# Fitting a nanobody to a HEPN domain-containing protein

A leucine on one helix of the target offered a patch of hydrocarbon amid glutamates, lysines and arginines. The target was a HEPN domain-containing protein from the TACK group, and the binder was a nanobody of 118 residues. All structures and effects on binding described here were computed from models of the complex, not measured.

Target sequence: MSNTRKIEEKINAIWEKLMQKFPREKESIELLRYYFSEAIRLFEEGSYEMSFLSAYKIIREPTVVDPRQYISDKREGKPSSFSEIRAVLMHSRRRDIQINPKRIRETKTKLPQYTLEVIERAIKFLEKLTLDEYDSH

Starting nanobody: EVQLQESGGGLVQAGGSLRLSCAASGSISDDFTAGWYRQAPGKQREVVAVILSSGSPYYVDSVKGRFTISRDNAKNTVYLQMNSLKPEDTAVYYCNVNDQDNDGTDEWGKGTLVTVSS

This is the structural model for those sequences.
């Protein structure tokens, strides 16, 4: 059934708090909610690459705030950050990333884990936004 | 430096249970993610279960309801309780630990063999 049910229950409380805290940012919050719900839907369908990319937008693209000012896009552990994982998935050239068939295979093998990690990072970011010390940009 | 040691594998009859352990030695934070993976002969290594730093678990569909991943942060140990084992669960099981506070940690264990006889 749903591997993500606990995640969805936690996030529903966060959406309510964000709407209360940032009443002028309703459309931005709805965009974040859209990215998150798409990440969950795609994850449950087994579309792990697209799920990862949808959740990654939450921690990368400016909406209510610029997330890069508040949270690193680094995945905990080695060898790569979430942006490096994205580069491998898109087959994008970057000077700091060597892309070869072994790295692609290993990335895809761990992709369900990587996707859950980026979703968890997105939840942590959104939860931090509900705290009093954070403001909109 | 982190080293991983899996244990708990062995031979078990179908319907039986095993509990795998993955102990991490060295310096690791309380804020790690971990996963169990398996590789059957002639197949690619595949995810079985993941536990996030929050404690939230994920399971591949073929093991849902039969396997439980858990963690003991005081011991830096991750467990996989495997119930109602089937012959198709036969594989070498590997753990992987990602330490969220230490960018240099993404280690695999050496694996522990699980054989489920019919």
């Amino acid at each position: 059934m749903s591997n993500t049910r606990k995640i969805e229950e936690k996030i529903n409380a966060i959406w309510e708090k964000l709407m209360q805290k940032f009443p002028r940012e309703k459309e931005s919050i709805e965009l974040l909610r859209y990215y998150f719900s798409e990440a969950i839907r795609l994850f449950e369908e087994g579309s792990y690459e697209m799920s990862f990319l949808s959740a990654y937008k939450i921690i990368r693209e400016p909406t209510v705030v610029d997330p890069r000012q508040y949270i690193s896009d680094k995945r905990e552990g080695k060898p790569s950050s979430f942006s490096e994982i994205r580069a491998v998935l898109m087959h994008s050239r970057r000077r700091d990333i060597q892309i070869n068939p072994k790295r692609i295979r290993e990335t895809k093998t761990k992709l369900p884990q990587y996707t859950l990690e980026v979703i968890e990072r997105a939840i942590k970011f959104l939860e931090k936004l509900t705290l009093d010390e954070y403001d909109s940009h | 430096e982190v080293q991983l040691q899996e244990s708990g594998g062995g031979l078990v009859q179908a319907g039986g249970s095993l509990r795998l352990s993955c102990a991490a030695s060295g310096s690791i934070s309380d804020d790690f993610t971990a996963g169990w993976y398996r590789q059957a002969p002639g197949k690619q290594r595949e995810v079985v279960a993941v536990i996030l730093s929050s404690g939230s678990p994920y399971y591949v569909d073929s093991v849902k309801g039969r396997f439980t991943i858990s963690r003991d942060n005081a011991k830096n140990t991750v467990y996989l309780q495997m119930n109602s084992l089937k012959p198709e669960d036969t594989a070498v099981y590997y753990c992987n630990v990602n330490d969220q506070d230490n960018d240099g940690t993404d280690e695999w264990g050496k694996g522990t063999l699980v054989t489920v006889s019919s």

Residues are numbered sequentially along each chain, not by an antibody convention. At the start, the binder's V50, L52 and Y58, all in CDR2, gathered around that leucine, target L116. Binder S53 and S54 hydrogen-bonded to target E120, while the framework residues Y37, V47 and W108 met the stretch from target T109 to Q113. CDR3 reached target E117, K110 and the loop bearing R75 and K78.

## 1. T to N at position 33 and E to Y at position 107

The variant with T to N at position 33 and E to Y at position 107 was predicted to lose much of the starting design's affinity. In CDR1, T33 had grazed target Q113, E117 and E120, whereas E107 in CDR3 had no consistent partner. The variant could not be placed reliably on the target, and neither replacement could be blamed individually. Both were discarded.

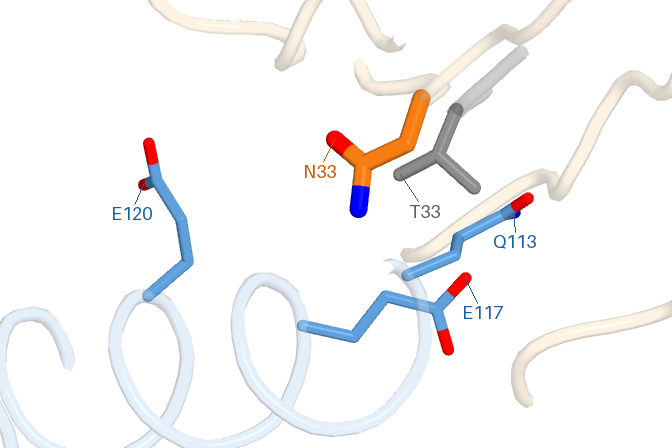
T to N at binder position 33, with the old side chain in gray, the new one in orange and target Q113, E117 and E120 in blue. Here and below, any dashes link polar atoms that lie close in one sampled model; only those that persist from model to model count as bonds in the text.

## 2. L to Y at position 52

The computed effect of L to Y at position 52 was to reduce binding sharply relative to the start. L52 had rested against target L116 and E120, but with tyrosine no dependable arrangement of the complex emerged. The larger, rigid ring may have fitted poorly against the helix, and leucine was retained.

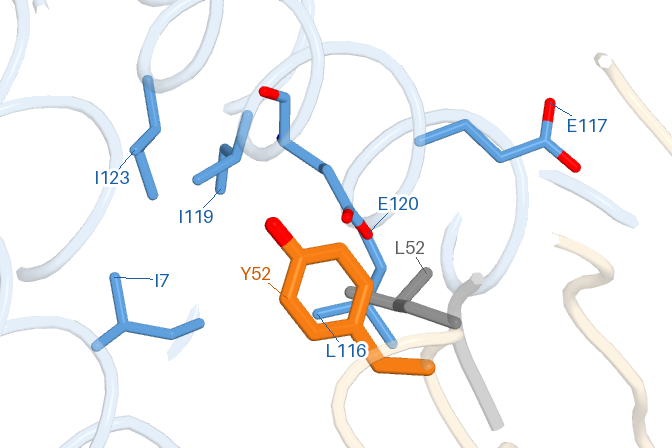
L to Y at binder position 52, with nearby target residues including L116, E117 and E120.

## 3. D to S at position 30

Replacing D with S at position 30 gave a likely better binder than the starting design. Neither side chain at this CDR1 position made lasting contact with the target. Elsewhere, binder D101 gained a salt bridge to target R121, and binder D106 stopped leaning on target K78. The local contacts did not explain the gain. This variant became the best design so far.

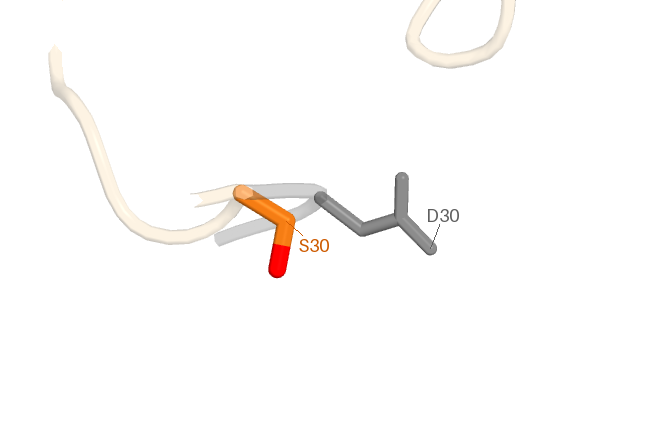
D to S at binder position 30, with no target residue near enough to be drawn.

## 4. D to Y at position 101

With D to Y at position 101, predicted binding trailed that of the best design so far. The CDR3 aspartate had paired with target R121, while the uncharged tyrosine only brushed target P79. The nanobody shifted, bringing its D103 against target S80 but breaking the salt bridge from its D106 to target K110 and the hydrogen bond from its Y58 to target Y48. The cost may have come from this wider rearrangement, and the replacement was dropped.

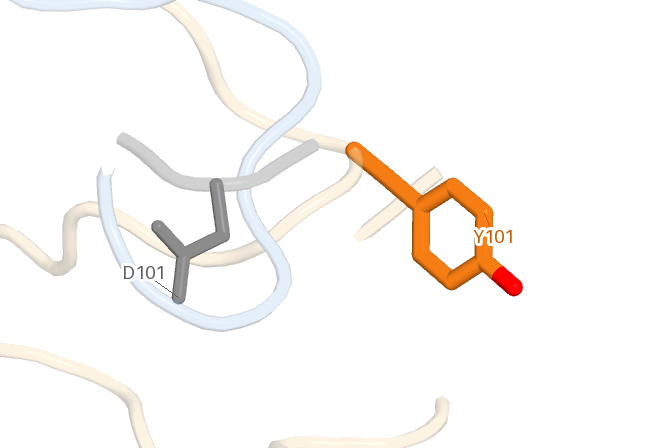
D to Y at binder position 101, with the old binder laid onto the new pose and no target residue close enough to show.

## 5. V to H at position 50

The variant carrying V to H at position 50 was predicted to lose a great deal of affinity. In the best design so far, V50 lay against target Q113; with histidine, the models gave no trustworthy binding position. A bulkier, polar ring was probably hard to accommodate so close to the helix. Valine stayed.

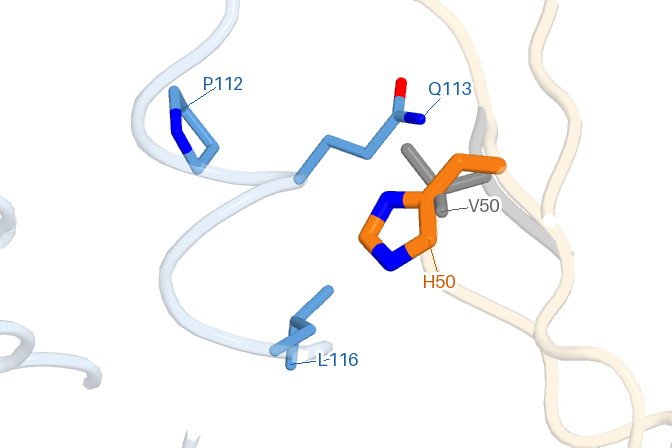
V to H at binder position 50, with the variant laid onto the earlier design's pose beside target P112, Q113 and L116.

## 6. L to Q at position 52

What L to Q at position 52 did to modelled binding was to weaken it greatly. Leucine had covered target L116, E117 and E120 in the best design so far, and the glutamine variant found no convincing placement. Even glutamates offer nonpolar carbons to pack against. Together with the tyrosine result, this suggested a need for a compact hydrocarbon side chain, and L52 remained.

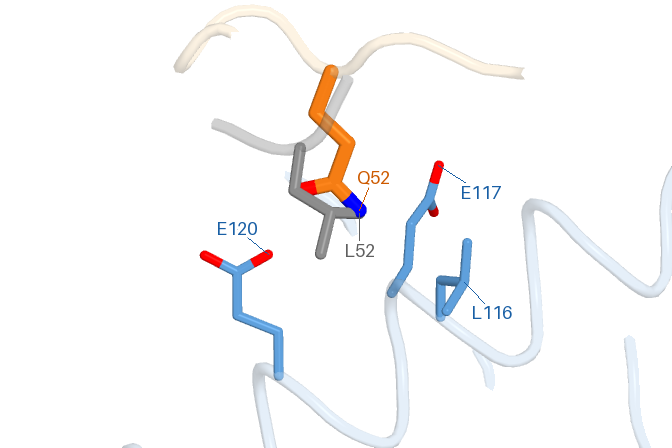
L to Q at binder position 52, beside target L116, E117 and E120.

## 7. N to R at position 98

N to R at position 98 likely made a better binder than the best design so far. The CDR3 asparagine had hydrogen-bonded to target E117. Arginine formed a salt bridge with that glutamate, lay along it and target Y114, and hydrogen-bonded to target S81. Its long stem and positive tip plausibly suited a site where an aromatic ring neighbored an acid. R98 was carried forward with S30.

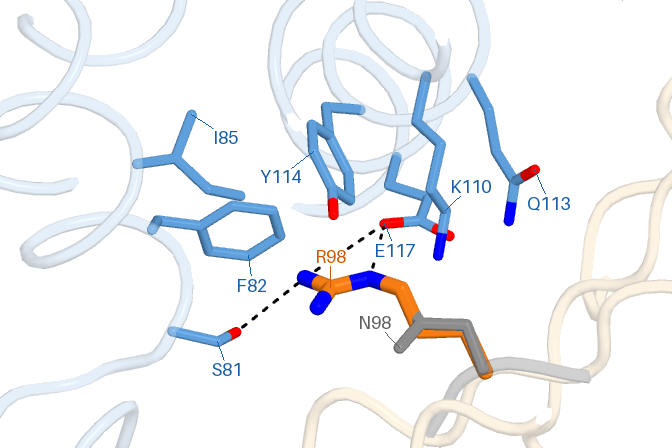
N to R at binder position 98, among target residues including S81, Y114 and E117.

## 8. V to L at position 50 and L to N at position 52

With V to L at position 50 and L to N at position 52, computed binding fell far behind that of the best design so far. L50 kept valine's contacts with target Q113 and L116 and added P112. N52, however, lost touch with target L116 and E117 and scarcely reached E120. The binder moved, and its S54 lost a hydrogen bond to target E120. Removing L52 was a plausible cause, given the earlier variants, but the larger residue at position 50 may have contributed. Neither replacement was kept.

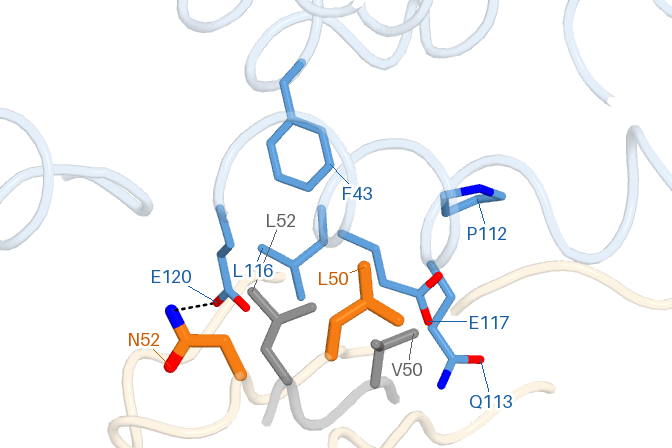
V to L at binder position 50 and L to N at position 52, with target F43, P112, Q113, L116, E117 and E120.

## 9. Q to Y at position 100 and D to R at position 106

The variant combining Q to Y at position 100 and D to R at position 106 was expected to keep about the same affinity. In CDR3, Q100 had touched target F82, whereas Y100 leaned on target R121 and made a backbone hydrogen bond with S81. D106 had formed a salt bridge with target K110 and a hydrogen bond with Y114. R106 paired instead with target E84, but came near the like charge of target R103. Gains and losses may have cancelled, and the best design so far was unchanged.

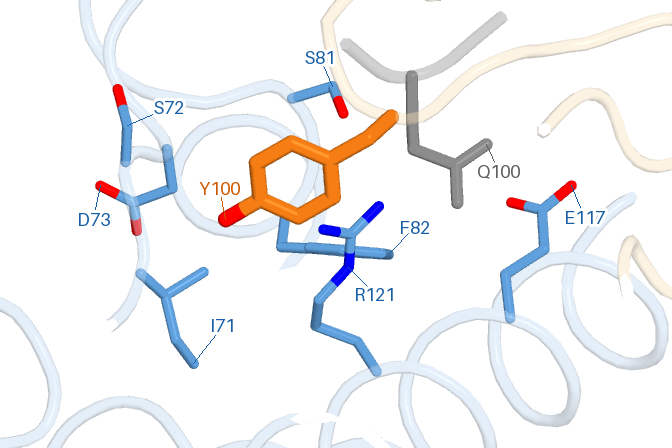
Q to Y at binder position 100, near target residues including S81, F82 and R121.

## 10. D to T at position 106

D to T at position 106 did essentially nothing to predicted binding. Threonine gave up the bonds to target K110 and Y114 and only skimmed the lysine, while binder N96 lost its hydrogen bonds to target K110 and Q113 and settled against K110. The salt bridge apparently added little, as often happens when water competes for charged groups. The best design so far kept D106.

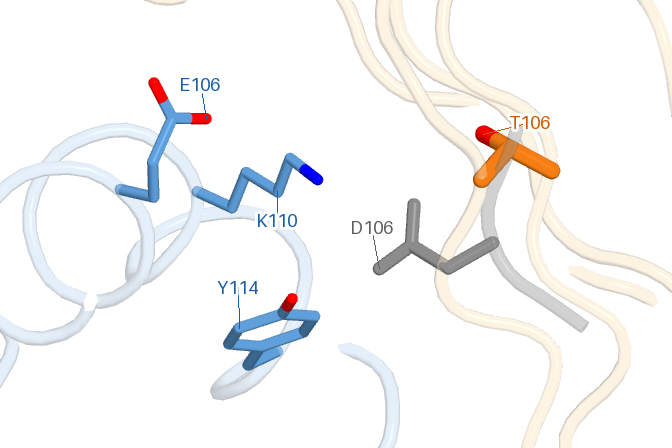
D to T at binder position 106, with target E106, K110 and Y114.

## 11. Y to W at position 58 and D to E at position 101

Y to W at position 58, together with D to E at position 101, gave a likely stronger binder than the best design so far. In CDR2, tryptophan gave up tyrosine's hydrogen bond to target Y48, stayed against F43 and L116, and extended onto P112. E101 lost the salt bridge to target R121 and made only slight contact with K74. Meanwhile, binder Q100 came against target R121, and binder Q44 against target R105. Broader hydrophobic coverage by the indole ring could explain the gain, although neither replacement was tested alone. Both were carried forward.

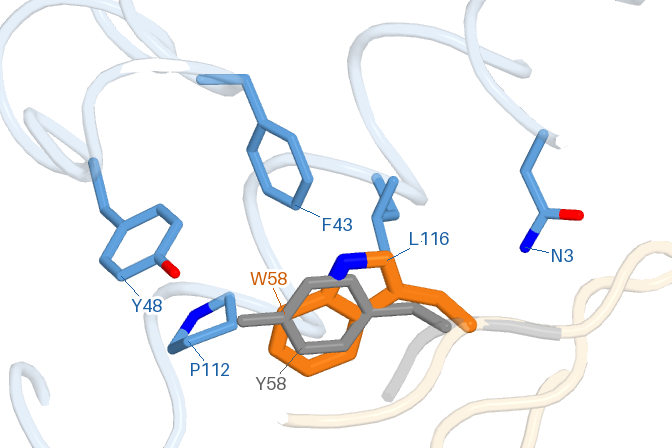
Y to W at binder position 58, with target N3, F43, Y48, P112 and L116.

## 12. S to Y at position 53 and R to Y at position 98

After S to Y at position 53 and R to Y at position 98, modelled binding fell short of that of the best design so far. S53 had hydrogen-bonded to target E120 and K124, but Y53 merely rested on E120. Y98 preserved arginine's packing against target Y114 and E117 and its hydrogen bond to the backbone of target S80. It removed a positive charge near target R75 and K110, yet also lost the salt bridge to E117. Lost polar contacts at either position may have been responsible, and neither tyrosine was kept.

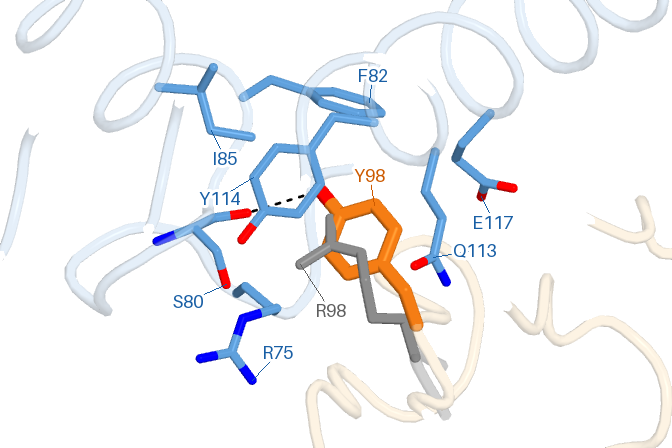
R to Y at binder position 98, among target residues including R75, S80, Y114 and E117.

## 13. D to N at position 103

The variant with D to N at position 103 was predicted to retain the affinity of the best design so far. This CDR3 residue made a backbone hydrogen bond with target K78, which survived removal of the charge. Binder Q100 lost contact with target R121 at no evident cost. The replacement was not adopted.

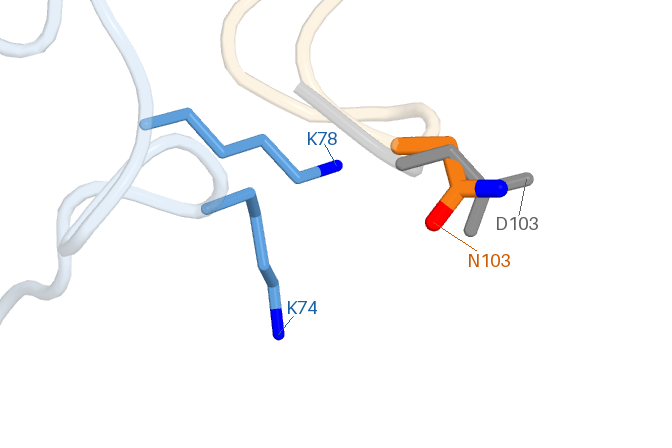
D to N at binder position 103, beside target K74 and K78.

## 14. D to E at position 103

The effect of D to E at position 103 on computed binding was negligible. Glutamate placed the charge one carbon farther out, keeping the backbone hydrogen bond with target K78 without finding a new partner. The best design so far retained aspartate.

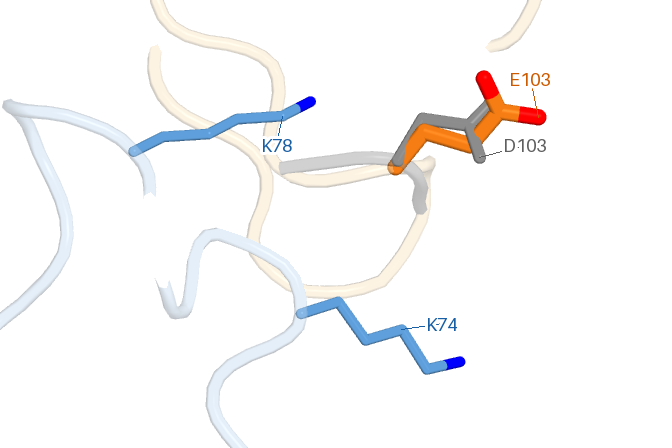
D to E at binder position 103, near target K74 and K78.

## 15. D to G at position 103

D to G at position 103 gave a binder likely on par with the best design so far. The backbone hydrogen bond with target K78 persisted without any side chain, although binder Q100 again left target R121. The side chain here thus seemed to matter little, and glycine was not carried forward.

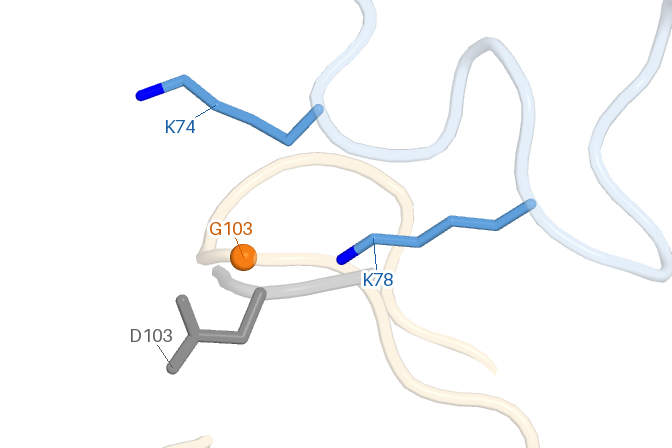
D to G at binder position 103, with target K74 and K78.

## The final design and what the target wants

The best design overall was variant 11, which was predicted to bind far better than the start. It carried D to S at position 30, Y to W at position 58, N to R at position 98 and D to E at position 101.

Final nanobody: EVQLQESGGGLVQAGGSLRLSCAASGSISSDFTAGWYRQAPGKQREVVAVILSSGSPWYVDSVKGRFTISRDNAKNTVYLQMNSLKPEDTAVYYCNVRDQENDGTDEWGKGTLVTVSS

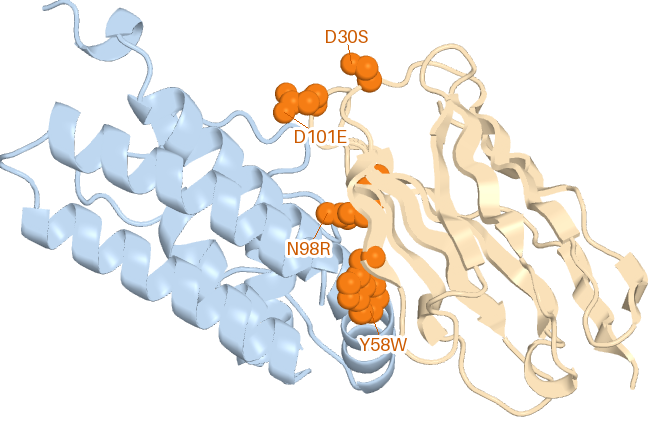
The whole final complex, with the target in pale blue, the binder in pale orange and the side chains that differ from the start as orange spheres.

The predictions favored a closely fitted hydrophobic center: binder V50 and L52 against the helix around target L116, and an aromatic residue at position 58 against target F43. Tryptophan there was favored in combination with E101. Binder Y37, V47 and W108 extended the contact along the helix, but were never varied.

Around this center, the models favored small hydrogen-bonding residues at binder positions 53 and 54 facing target E120, though neither was tested alone, and arginine at position 98 facing target Y114 and E117. Serine was preferred to aspartate at binder position 30 for no clear structural reason. Binder positions 103 and 106 tolerated quite different side chains.

The predictions argued most strongly against histidine at binder position 50 and aromatic or polar amide side chains at position 52. They also disfavored tyrosine at position 101, paired tyrosines at positions 53 and 98, and the combination of N33 with Y107.